# Fitting an antibody Fv to a 2Fe-2S ferredoxin

The target is a 2Fe-2S ferredoxin from Roseobacteraceae, a small iron-sulfur electron carrier.

Target sequence: MPLIKFVEADGKETEAEVSVGGTVMQAAIDVGVAGIIAECGGSCACGTCHCYIDAPWREKLTPARDNEVGMLEFVIDPATESRLSCQLTVDESMDGMIVRVPDTQT

Starting binder: VH: QITLKESGPTLVKPTQTLTLTCTFSGFSLSDDMIVISWIRQPPGKALEWLASILSEKLKANNPSLKSRLTVTKDTSKNQVVLTMTNMDPVDTATYYCARRELDEDQAIPDGIWGQGTLVTVSS VL: DIQMTQSPSSLSTSVGDRVTITCRASQDIYYYAAWYQQKPGKAPKLLIYAADNLESGVASRFSGSGSGTDFTFTISSLQPEDVATYFCQQYYIRPRTFGQGTKLEIK

Modelled complex:
């Protein structure tokens, strides 16, 4: 039961318990994080599930696949720490992971 | 056979706005996995990426030129249009449009290029 | 912006020789490197993508290698038609950036 902490741009923090195998995107939707829109429902066809994962968590993640890297070109305010939350499948190593939510997705 | 062709003025005066059109055949822009990019090459210099468009909601501009660039997609005409404001002699270059597909299994950059169009900016 | 530093800037060698061109990224780009060939008056032609994948229809004498920050492009046996300028490119993080090019000639 990894616990994920979402931090929105205004500083609002929301925690979600996520089953191993679930996605960070679905966790954000389930607990009502406003900044994760997910217009495409997690199909990696839009940038509205964009989030930031900082060190040390970023180094523990499975590297982004080619379709995620390609879609990240189009997100708002891309950075080295950018990921698509729909592509982050939760495992036990992610317990306590902090997910920063961008100010806007559009 | 997939082809791209750039069209627009070849001579522009400083401060004017450049409008270039990339016209496609052999595929439809309504395919949601097709990225069109604009790249330029000043004479004797390196290629410079300008902008890319996947859809009207999914665009990217080179930050160094962001305020000057607008890219739009007209699927009914199978065209992508680049607008670049406040042209200067340093913007003299060959302008290319190029196509790539987003692919889950392959990181493919721009693989299909138009022939390019030389735009000269001078008084 | 990620700088792509290409070496050498020019190279003159003989038909049949092995040609090696290198490119260094200013930061980690994983395997998101490409190599292009450009002949005078022509658009760039993609040869290598994802560091070491040969584009369809490209001759097998062309190859690429590397990951992270250091990338190598090789022509195993130079042919007369390979006279061109060669560019590396990163496409990991925008803006996509290109090396300054290597002009390849036959002496």
């Amino acid at each position: 039961m990894p616990l994920i902490k979402f931090v929105e741009a205004d500083g609002k923090e929301t925690e979600a318990e996520v089953s191993v195998g679930g996605t960070v995107m679905q966790a954000a939707i389930d607990v009502g994080v406003a900044g994760i829109i997910a217009e495409c429902g997690g199909s990696c066809a839009c940038g509205t599930c964009h989030c930031y994962i900082d060190a040390p968590w970023r180094e523990k993640l499975t590297p982004a696949r080619d379709n995620e890297v390609g879609m990240l070109e189009f997100v708002i305010d891309p950075a080295t720490e950018s990921r698509l939350s729909c592509q982050l499948t939760v495992d036990e190593s992610m317990d306590g992971m902090i997910v920063r939510v961008p100010d806007t997705q559009t | 056979q997939i082809t791209l062709k750039e069209s627009g003025p070849t001579l522009v005066k400083p401060t004017q706005t450049l409008t270039l059109t990339c016209t496609f055949s052999g595929f439809s822009l309504s395919d949601d996995m097709i990225v069109i990019s604009w790249i330029r090459q000043p004479p004797g210099k390196a290629l410079e990426w300008l902008a890319s468009i996947l859809s009207e909601k999914l665009k990217a501009n080179n930050p160094s030129l962001k305020s000057r660039l607008t890219v739009t997609k007209d699927t009914s005409k199978n065209q992508v249009v680049l607008t670049m404001t406040n042209m200067d002699p340093v913007d003299t270059a060959t302008y290319y449009c190029a196509r790539r597909e987003l692919d889950e299994d392959q990181a493919i950059p721009d693989g299909i290029w138009g022939q390019g169009t030389l735009v000269t900016v001078s008084s | 912006d990620i700088q792509m530093t290409q070496s050498p800037s020019s190279l003159s060698t003989s038909v049949g020789d092995r040609v090696t061109i290198t490119c260094r990224a200013s930061q980690d780009i994983y395997y998101y490197a490409a190599w292009y060939q450009q002949k005078p008056g022509k658009a760039p032609k993609l040869l290598i993508y994802a560091a070491d994948n040969l584009e369809s229809g490209v001759a097998s004498r062309f190859s690429g290698s590397g990951s992270g920050t250091d990338f190598t492009f090789t022509i195993s046996s130079l042919q007369p038609e390979d006279v061109a300028t060669y560019f590396c490119q990163q496409y990991y993080i925008r803006p996509r950036t290109f090396g300054q090019g290597t002009k390849l000639e036959i002496k």

The site centers on a helical stretch bearing acidic Asp66 and Glu73, tiny Gly70, and hydrophobic Val69, Met71 and Phe74. Loops around Cys46 and from Pro78 to Thr80 flank it.

Binder residues are marked VH or VL, unmarked residues belong to the target, and numbering is sequential along each chain. The parent is the best design so far. None of these binders has been made or assayed; all structures and outcomes are computed.

## Mutant 1

Problem: Is predicted binding weaker or stronger with histidine in place of VH Leu58, valine in place of VH Ala60 and glycine in place of VL Arg96?

Solution: Weaker, so the parent stays. In CDR-H2, histidine trades Met71 for packing and a backbone hydrogen bond at Cys46, while valine loses Glu73. Both still touch Phe74. In CDR-L3, glycine removes a salt bridge to Glu73. No single swap can take the blame.

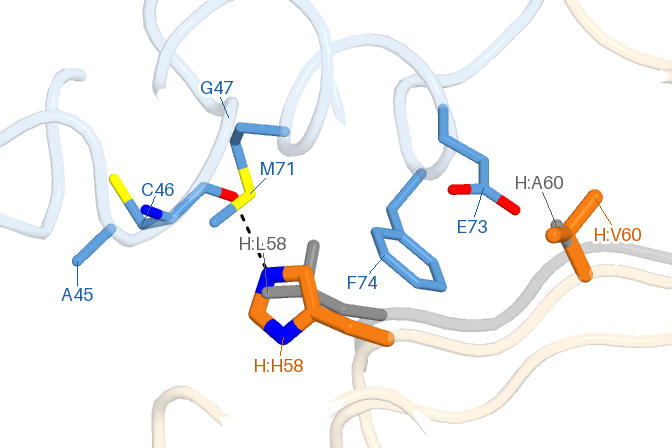
VH His58 and VH Val60 (orange) replace the old side chains (gray) near target Cys46, Met71, Glu73 and Phe74 (blue). Dashes in these pictures mark polar contacts in a single prediction; the text counts only contacts that most of the models share.

## Mutant 2

Problem: Is the mutant with phenylalanine in place of both VL Tyr31 and VL Tyr92, and isoleucine in place of VL Arg96, predicted to improve on the parent?

Solution: No, it is a large step backward and is discarded. The swaps remove a CDR-L1 hydroxyl at Asp66, alter the CDR-L3 ring against Val69 and delete a charge paired with Glu73. Lost polar partners may matter, but the mutant cannot be placed reliably on the target, so its contacts are unknown.

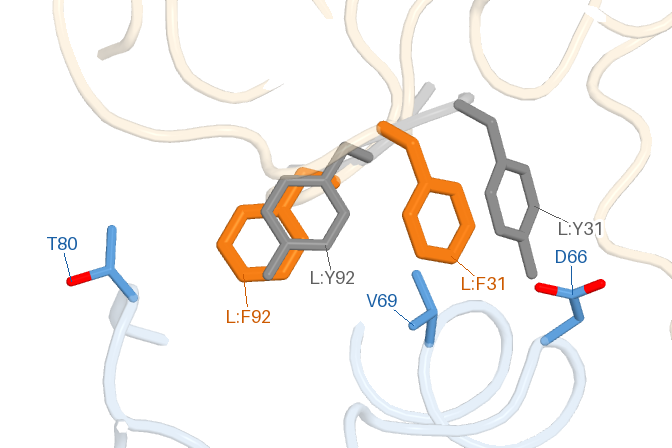
The swaps to VL Phe31 and VL Phe92, with target Asp66, Val69 and Thr80.

## Mutant 3

Problem: Would phenylalanine in place of VH Ser52 and isoleucine in place of VH Leu54 tighten or loosen the predicted grip?

Solution: Loosen it, and neither is kept. Both CDR-H2 positions still meet Phe74, but isoleucine loses Met71, and VH Val35 and VH Ala60 lose Phe74. VH Leu102 shifts from Gly70 to Phe74, and VL Gln27 gains a hydrogen bond to Thr80. The added bulk and branching may distort the pocket around Phe74.

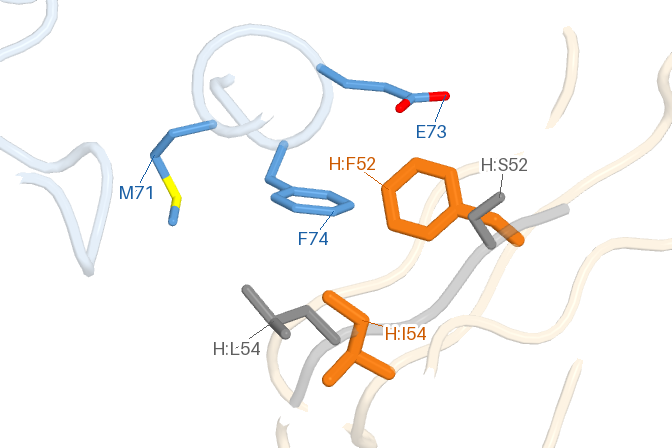
The swaps to VH Phe52 and VH Ile54, with target Met71, Glu73 and Phe74.

## Mutant 4

Problem: Is modelled binding weaker or stronger with aspartate in place of VH Ser55, proline in place of VH Gln106 and glutamate in place of VH Ala107?

Solution: Weaker, and the parent stands. Aspartate and proline, like their predecessors, make little or no contact. In CDR-H3, glutamate loses alanine's backbone hydrogen bond to Asp66. VL Tyr31 also loses its bond to Asp66, and VH Asp105 now lies near that acid. Charge repulsion and a proline-stiffened loop are plausible causes.

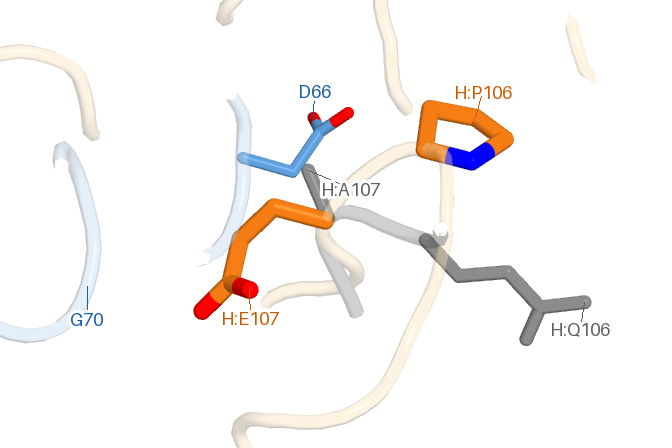
The swaps to VH Pro106 and VH Glu107, with target Asp66 and Gly70.

## Mutant 5

Problem: Is an improvement predicted with isoleucine in place of VH Val35, arginine in place of VH Gln106 and leucine in place of VL Arg94?

Solution: No, a step backward, so all are dropped. Isoleucine keeps the CDR-H1 contact with Phe74, and arginine, like glutamine, only grazes Asp66. In CDR-L3, leucine still rests against Glu73 but loses the bond to its backbone and the contact with Pro78. Either hydrophobic newcomer may fit poorly, though neither is isolated.

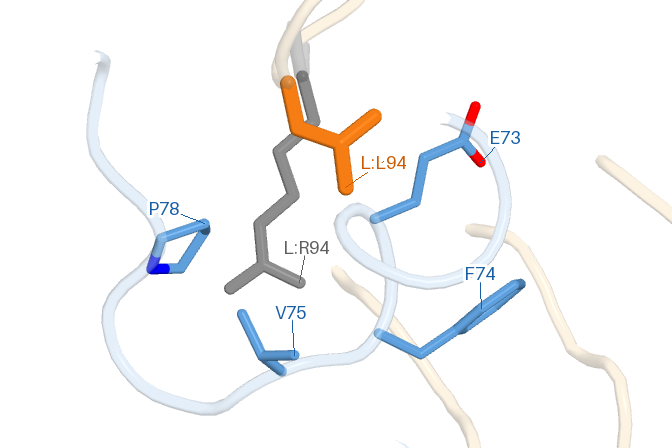
The swap to VL Leu94, with target Glu73 and Pro78.

## Mutant 6

Problem: Would methionine in place of VH Leu54 and asparagine in place of VL Arg96 tighten or loosen the modelled grip?

Solution: Neither, likely, and the parent remains. Flexible methionine preserves leucine's packing with Met71 and Phe74. Asparagine hardly reaches Glu73, which suggests that the lost salt bridge is dispensable, perhaps because VH Arg100 supplies another.

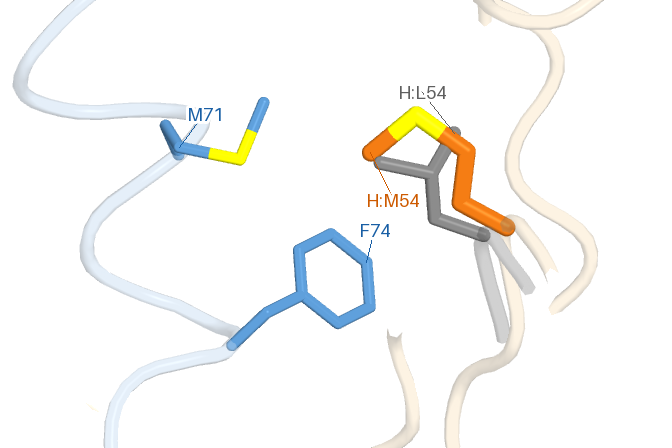
The swap to VH Met54, with target Met71 and Phe74.

## Mutant 7

Problem: Is binding expected to be weaker or stronger with tyrosine in place of VH Leu58?

Solution: Weaker, so leucine stays. Tyrosine keeps Met71 and Phe74 and adds Cys46, while VH Lys57 gains a salt bridge to Glu39. However, VH Ala107 loses its packing against Asp66. The rigid ring may nudge the binder out of position, but the contacts do not clearly explain the result.

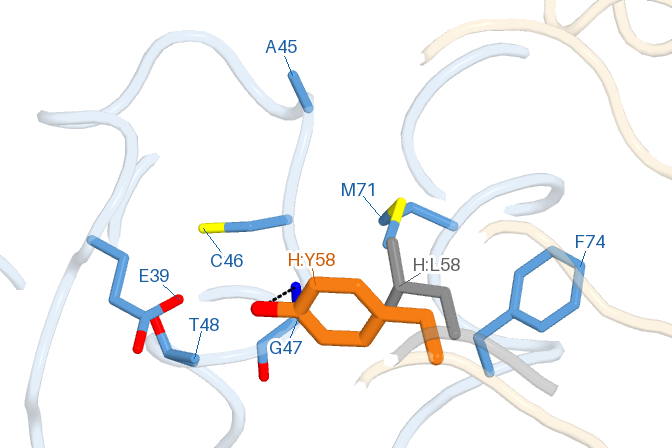
The swap to VH Tyr58, with target Glu39, Cys46, Met71 and Phe74.

## Mutant 8

Problem: With tyrosine in place of VH Gln106, arginine in place of VL Tyr31 and histidine in place of VL Arg96, is the binder predicted to improve?

Solution: No, it is roughly equal and is not adopted. Tyrosine, like glutamine, merely brushes Asp66. The new arginine turns a hydrogen bond to Asp66 into a salt bridge, and VH Asp105 pairs with Arg65. Histidine touches Glu73 without the former salt bridge, so gains and losses may cancel.

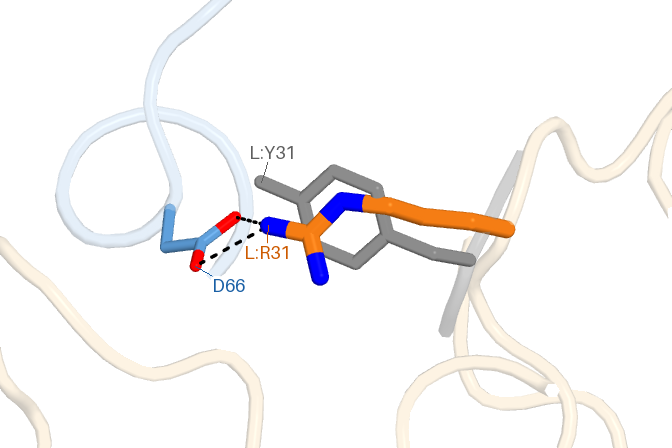
The swap to VL Arg31, with target Asp66.

## Mutant 9

Problem: Would tyrosine in place of VH Ala107 and phenylalanine in place of VL Tyr92 tighten or loosen the computed grip?

Solution: Tighten it, making this the new parent. The CDR-H3 tyrosine keeps alanine's packing and backbone bond with Asp66, spreads over Val69 and Gly70, and hydrogen-bonds to Glu73. VH Leu102 loses Gly70, and VL Phe92 only skims Val69. Glycine leaves room on a helix for a ring, so tyrosine plausibly helps, although the paired swaps cannot be separated.

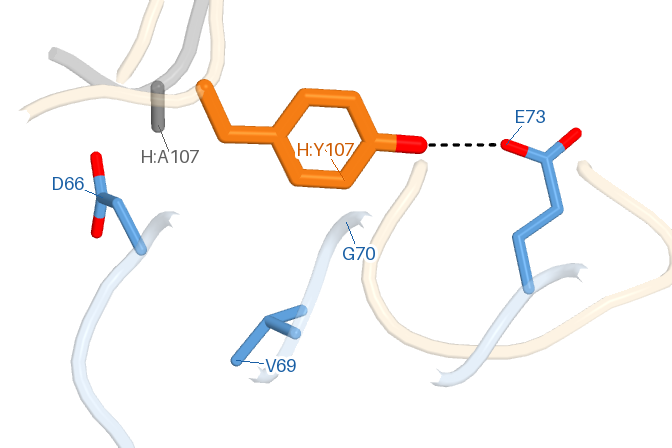
The swap to VH Tyr107, with target Asp66, Val69, Gly70 and Glu73.

## Mutant 10

Problem: Is predicted binding weaker or stronger with glutamate in place of VH Gln106?

Solution: Neither, and glutamine stays. Both side chains scarcely touch Asp66, so this CDR-H3 position is probably too peripheral for the added charge to matter.

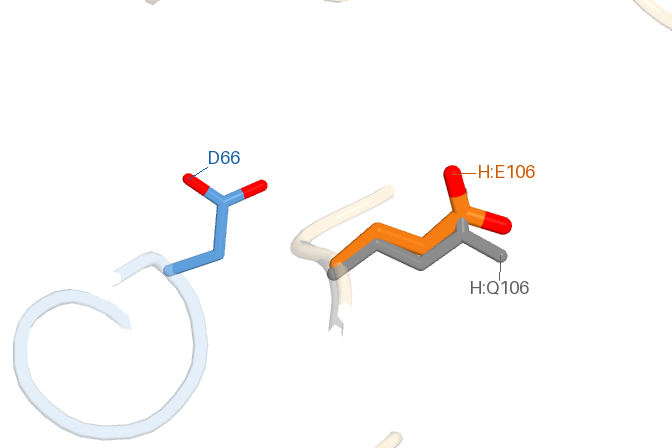
The swap to VH Glu106, with target Asp66.

## Mutant 11

Problem: Is methionine in place of VH Leu58 expected to improve on the parent?

Solution: No, it is about equal, and leucine is retained. Methionine adds Met71 to this parent's contacts with Cys46 and Phe74, while VL Phe92 settles against Val69. A flexible hydrophobic chain seems to suit this spot better than a ring.

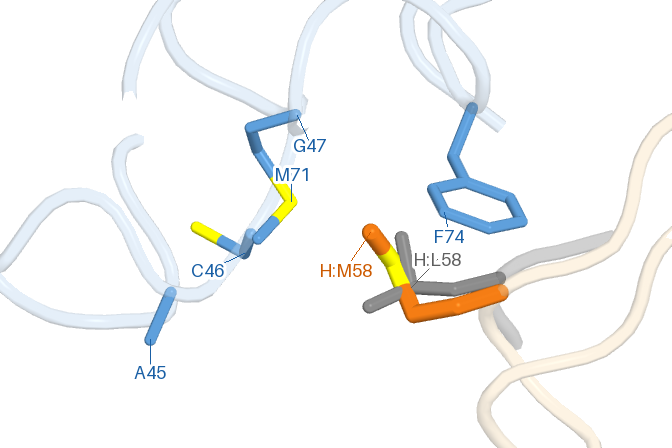
The swap to VH Met58, with target Cys46, Met71 and Phe74.

## Mutant 12

Problem: Would alanine in place of VL Arg94 tighten or loosen the predicted hold?

Solution: Tighten it, and the swap is carried forward. In the parent, arginine bonds to the backbone of Glu73 and Val75 and lies against Pro78, whereas alanine only grazes Glu73 and Pro78. Elsewhere, VH Arg100 gains a hydrogen bond to the Gly70 backbone, and VL Phe92 meets Val69. Removing a long side chain may let its neighbors seat better.

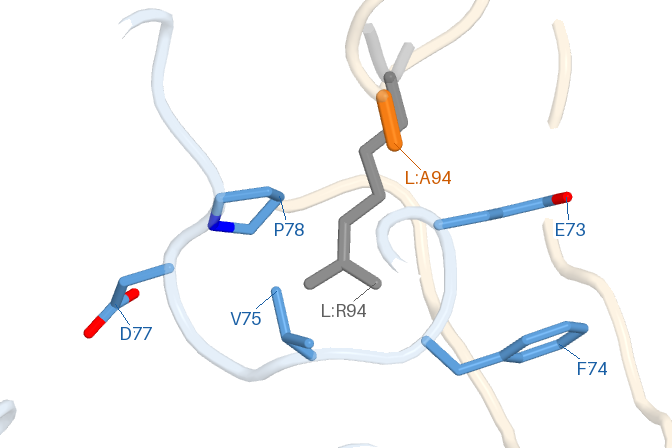
The swap to VL Ala94, with target Glu73, Val75 and Pro78.

## Mutant 13

Problem: Is computed binding weaker or stronger with histidine in place of VH Gly111, threonine in place of VL Gln27 and valine in place of VL Ile93?

Solution: Stronger, and all three enter the parent. The smaller valine in CDR-L3 keeps Ala79 and Thr80 and adds Pro78. Threonine gives up a CDR-L1 hydrogen bond to Thr80, and the CDR-H3 histidine, like glycine, makes no lasting contact. A closer fit to the target loop may contribute, but the credit belongs to the set.

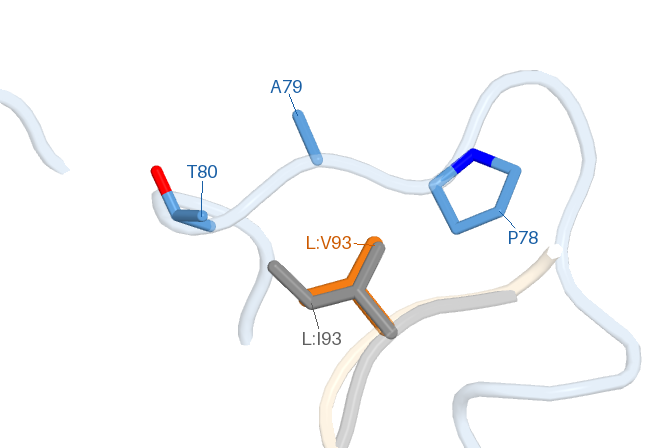
The swap to VL Val93, with target Pro78, Ala79 and Thr80.

## Mutant 14

Problem: Is an improvement expected with isoleucine in place of VH Val35, valine in place of VH Leu102 and leucine in place of VL Tyr32?

Solution: No, a large step backward, and the parent holds. Isoleucine still meets Phe74, but the shorter CDR-H3 valine loses Gly70. The CDR-L1 leucine keeps Val69 but, lacking tyrosine's reach and hydroxyl, loses Asp66. VL Phe92 also leaves Val69, and VL Val93 leaves Pro78. Together, these losses apparently outweigh a regained hydrogen bond from VH Tyr107 to Glu73.

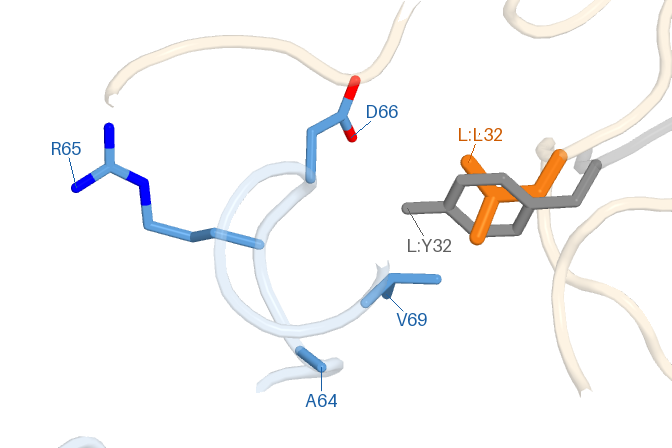
The swap to VL Leu32, with target Asp66 and Val69.

## Mutant 15

Problem: Would lysine in place of both VH Arg100 and VL Ala94, with tyrosine in place of VH Glu104, tighten or loosen the modelled grip?

Solution: Loosen it greatly, so none is kept. In CDR-H3, VH Lys100 preserves the Glu73 salt bridge but loses the Gly70 backbone bond, while tyrosine stays peripheral near Arg65 and Asn67. VL Lys94 restores much the same contacts arginine once made with Glu73, Val75 and Pro78. Renewed bulk there and the loss of VH Arg100's forked tip may both hurt.

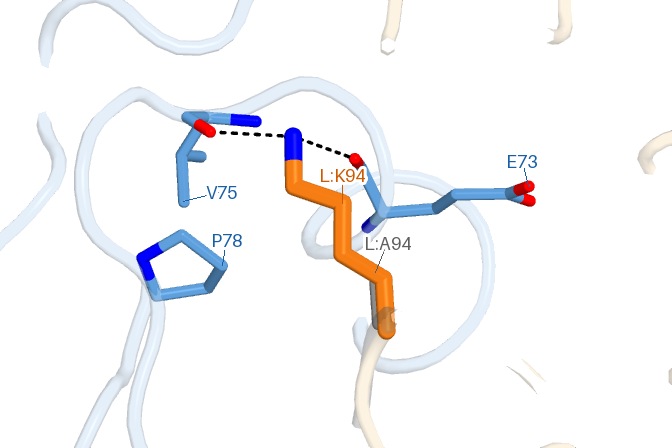
The swap to VL Lys94, with target Glu73, Val75 and Pro78.

## What this target wants

Mutant 13 is the best design, predicted to bind far better than the start. It carries VH Tyr107, VH His111, VL Thr27, VL Phe92, VL Val93 and VL Ala94.

Final binder: VH: QITLKESGPTLVKPTQTLTLTCTFSGFSLSDDMIVISWIRQPPGKALEWLASILSEKLKANNPSLKSRLTVTKDTSKNQVVLTMTNMDPVDTATYYCARRELDEDQYIPDHIWGQGTLVTVSS VL: DIQMTQSPSSLSTSVGDRVTITCRASTDIYYYAAWYQQKPGKAPKLLIYAADNLESGVASRFSGSGSGTDFTFTISSLQPEDVATYFCQQYFVAPRTFGQGTKLEIK

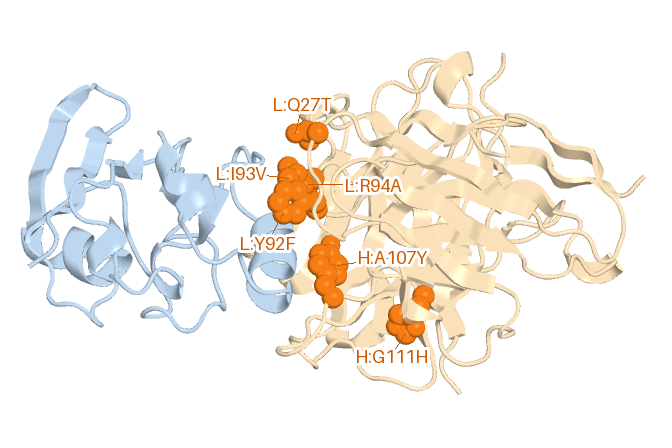
The final complex, with the target pale blue, the binder pale orange and the changed side chains as orange spheres.

The predictions favor polar partners for the helix's acids. VL Tyr31, VL Tyr32 and the backbone of VH Tyr107 hydrogen-bond to Asp66. VH Arg100 pairs with Glu73 and reaches the Gly70 backbone, while the salt bridge from VL Arg96 appears replaceable.

They also favor matching size to space. The ring of VH Tyr107 covers Val69 and Gly70, with VH Leu102 alongside. Phe74 sits among small or aliphatic side chains: VH Val35, VH Ser52, VH Leu54, VH Leu58 and VH Ala60. Compact VL Val93 and VL Ala94 suit the Pro78 end of the site.

The predictions discourage rings around Phe74, long side chains at VL position 94, and combinations that leave Asp66 with fewer polar partners. Most of these lessons rest on grouped swaps. The single swaps at VH position 58 and VL position 94 show that a side chain making more contacts need not give better predicted binding.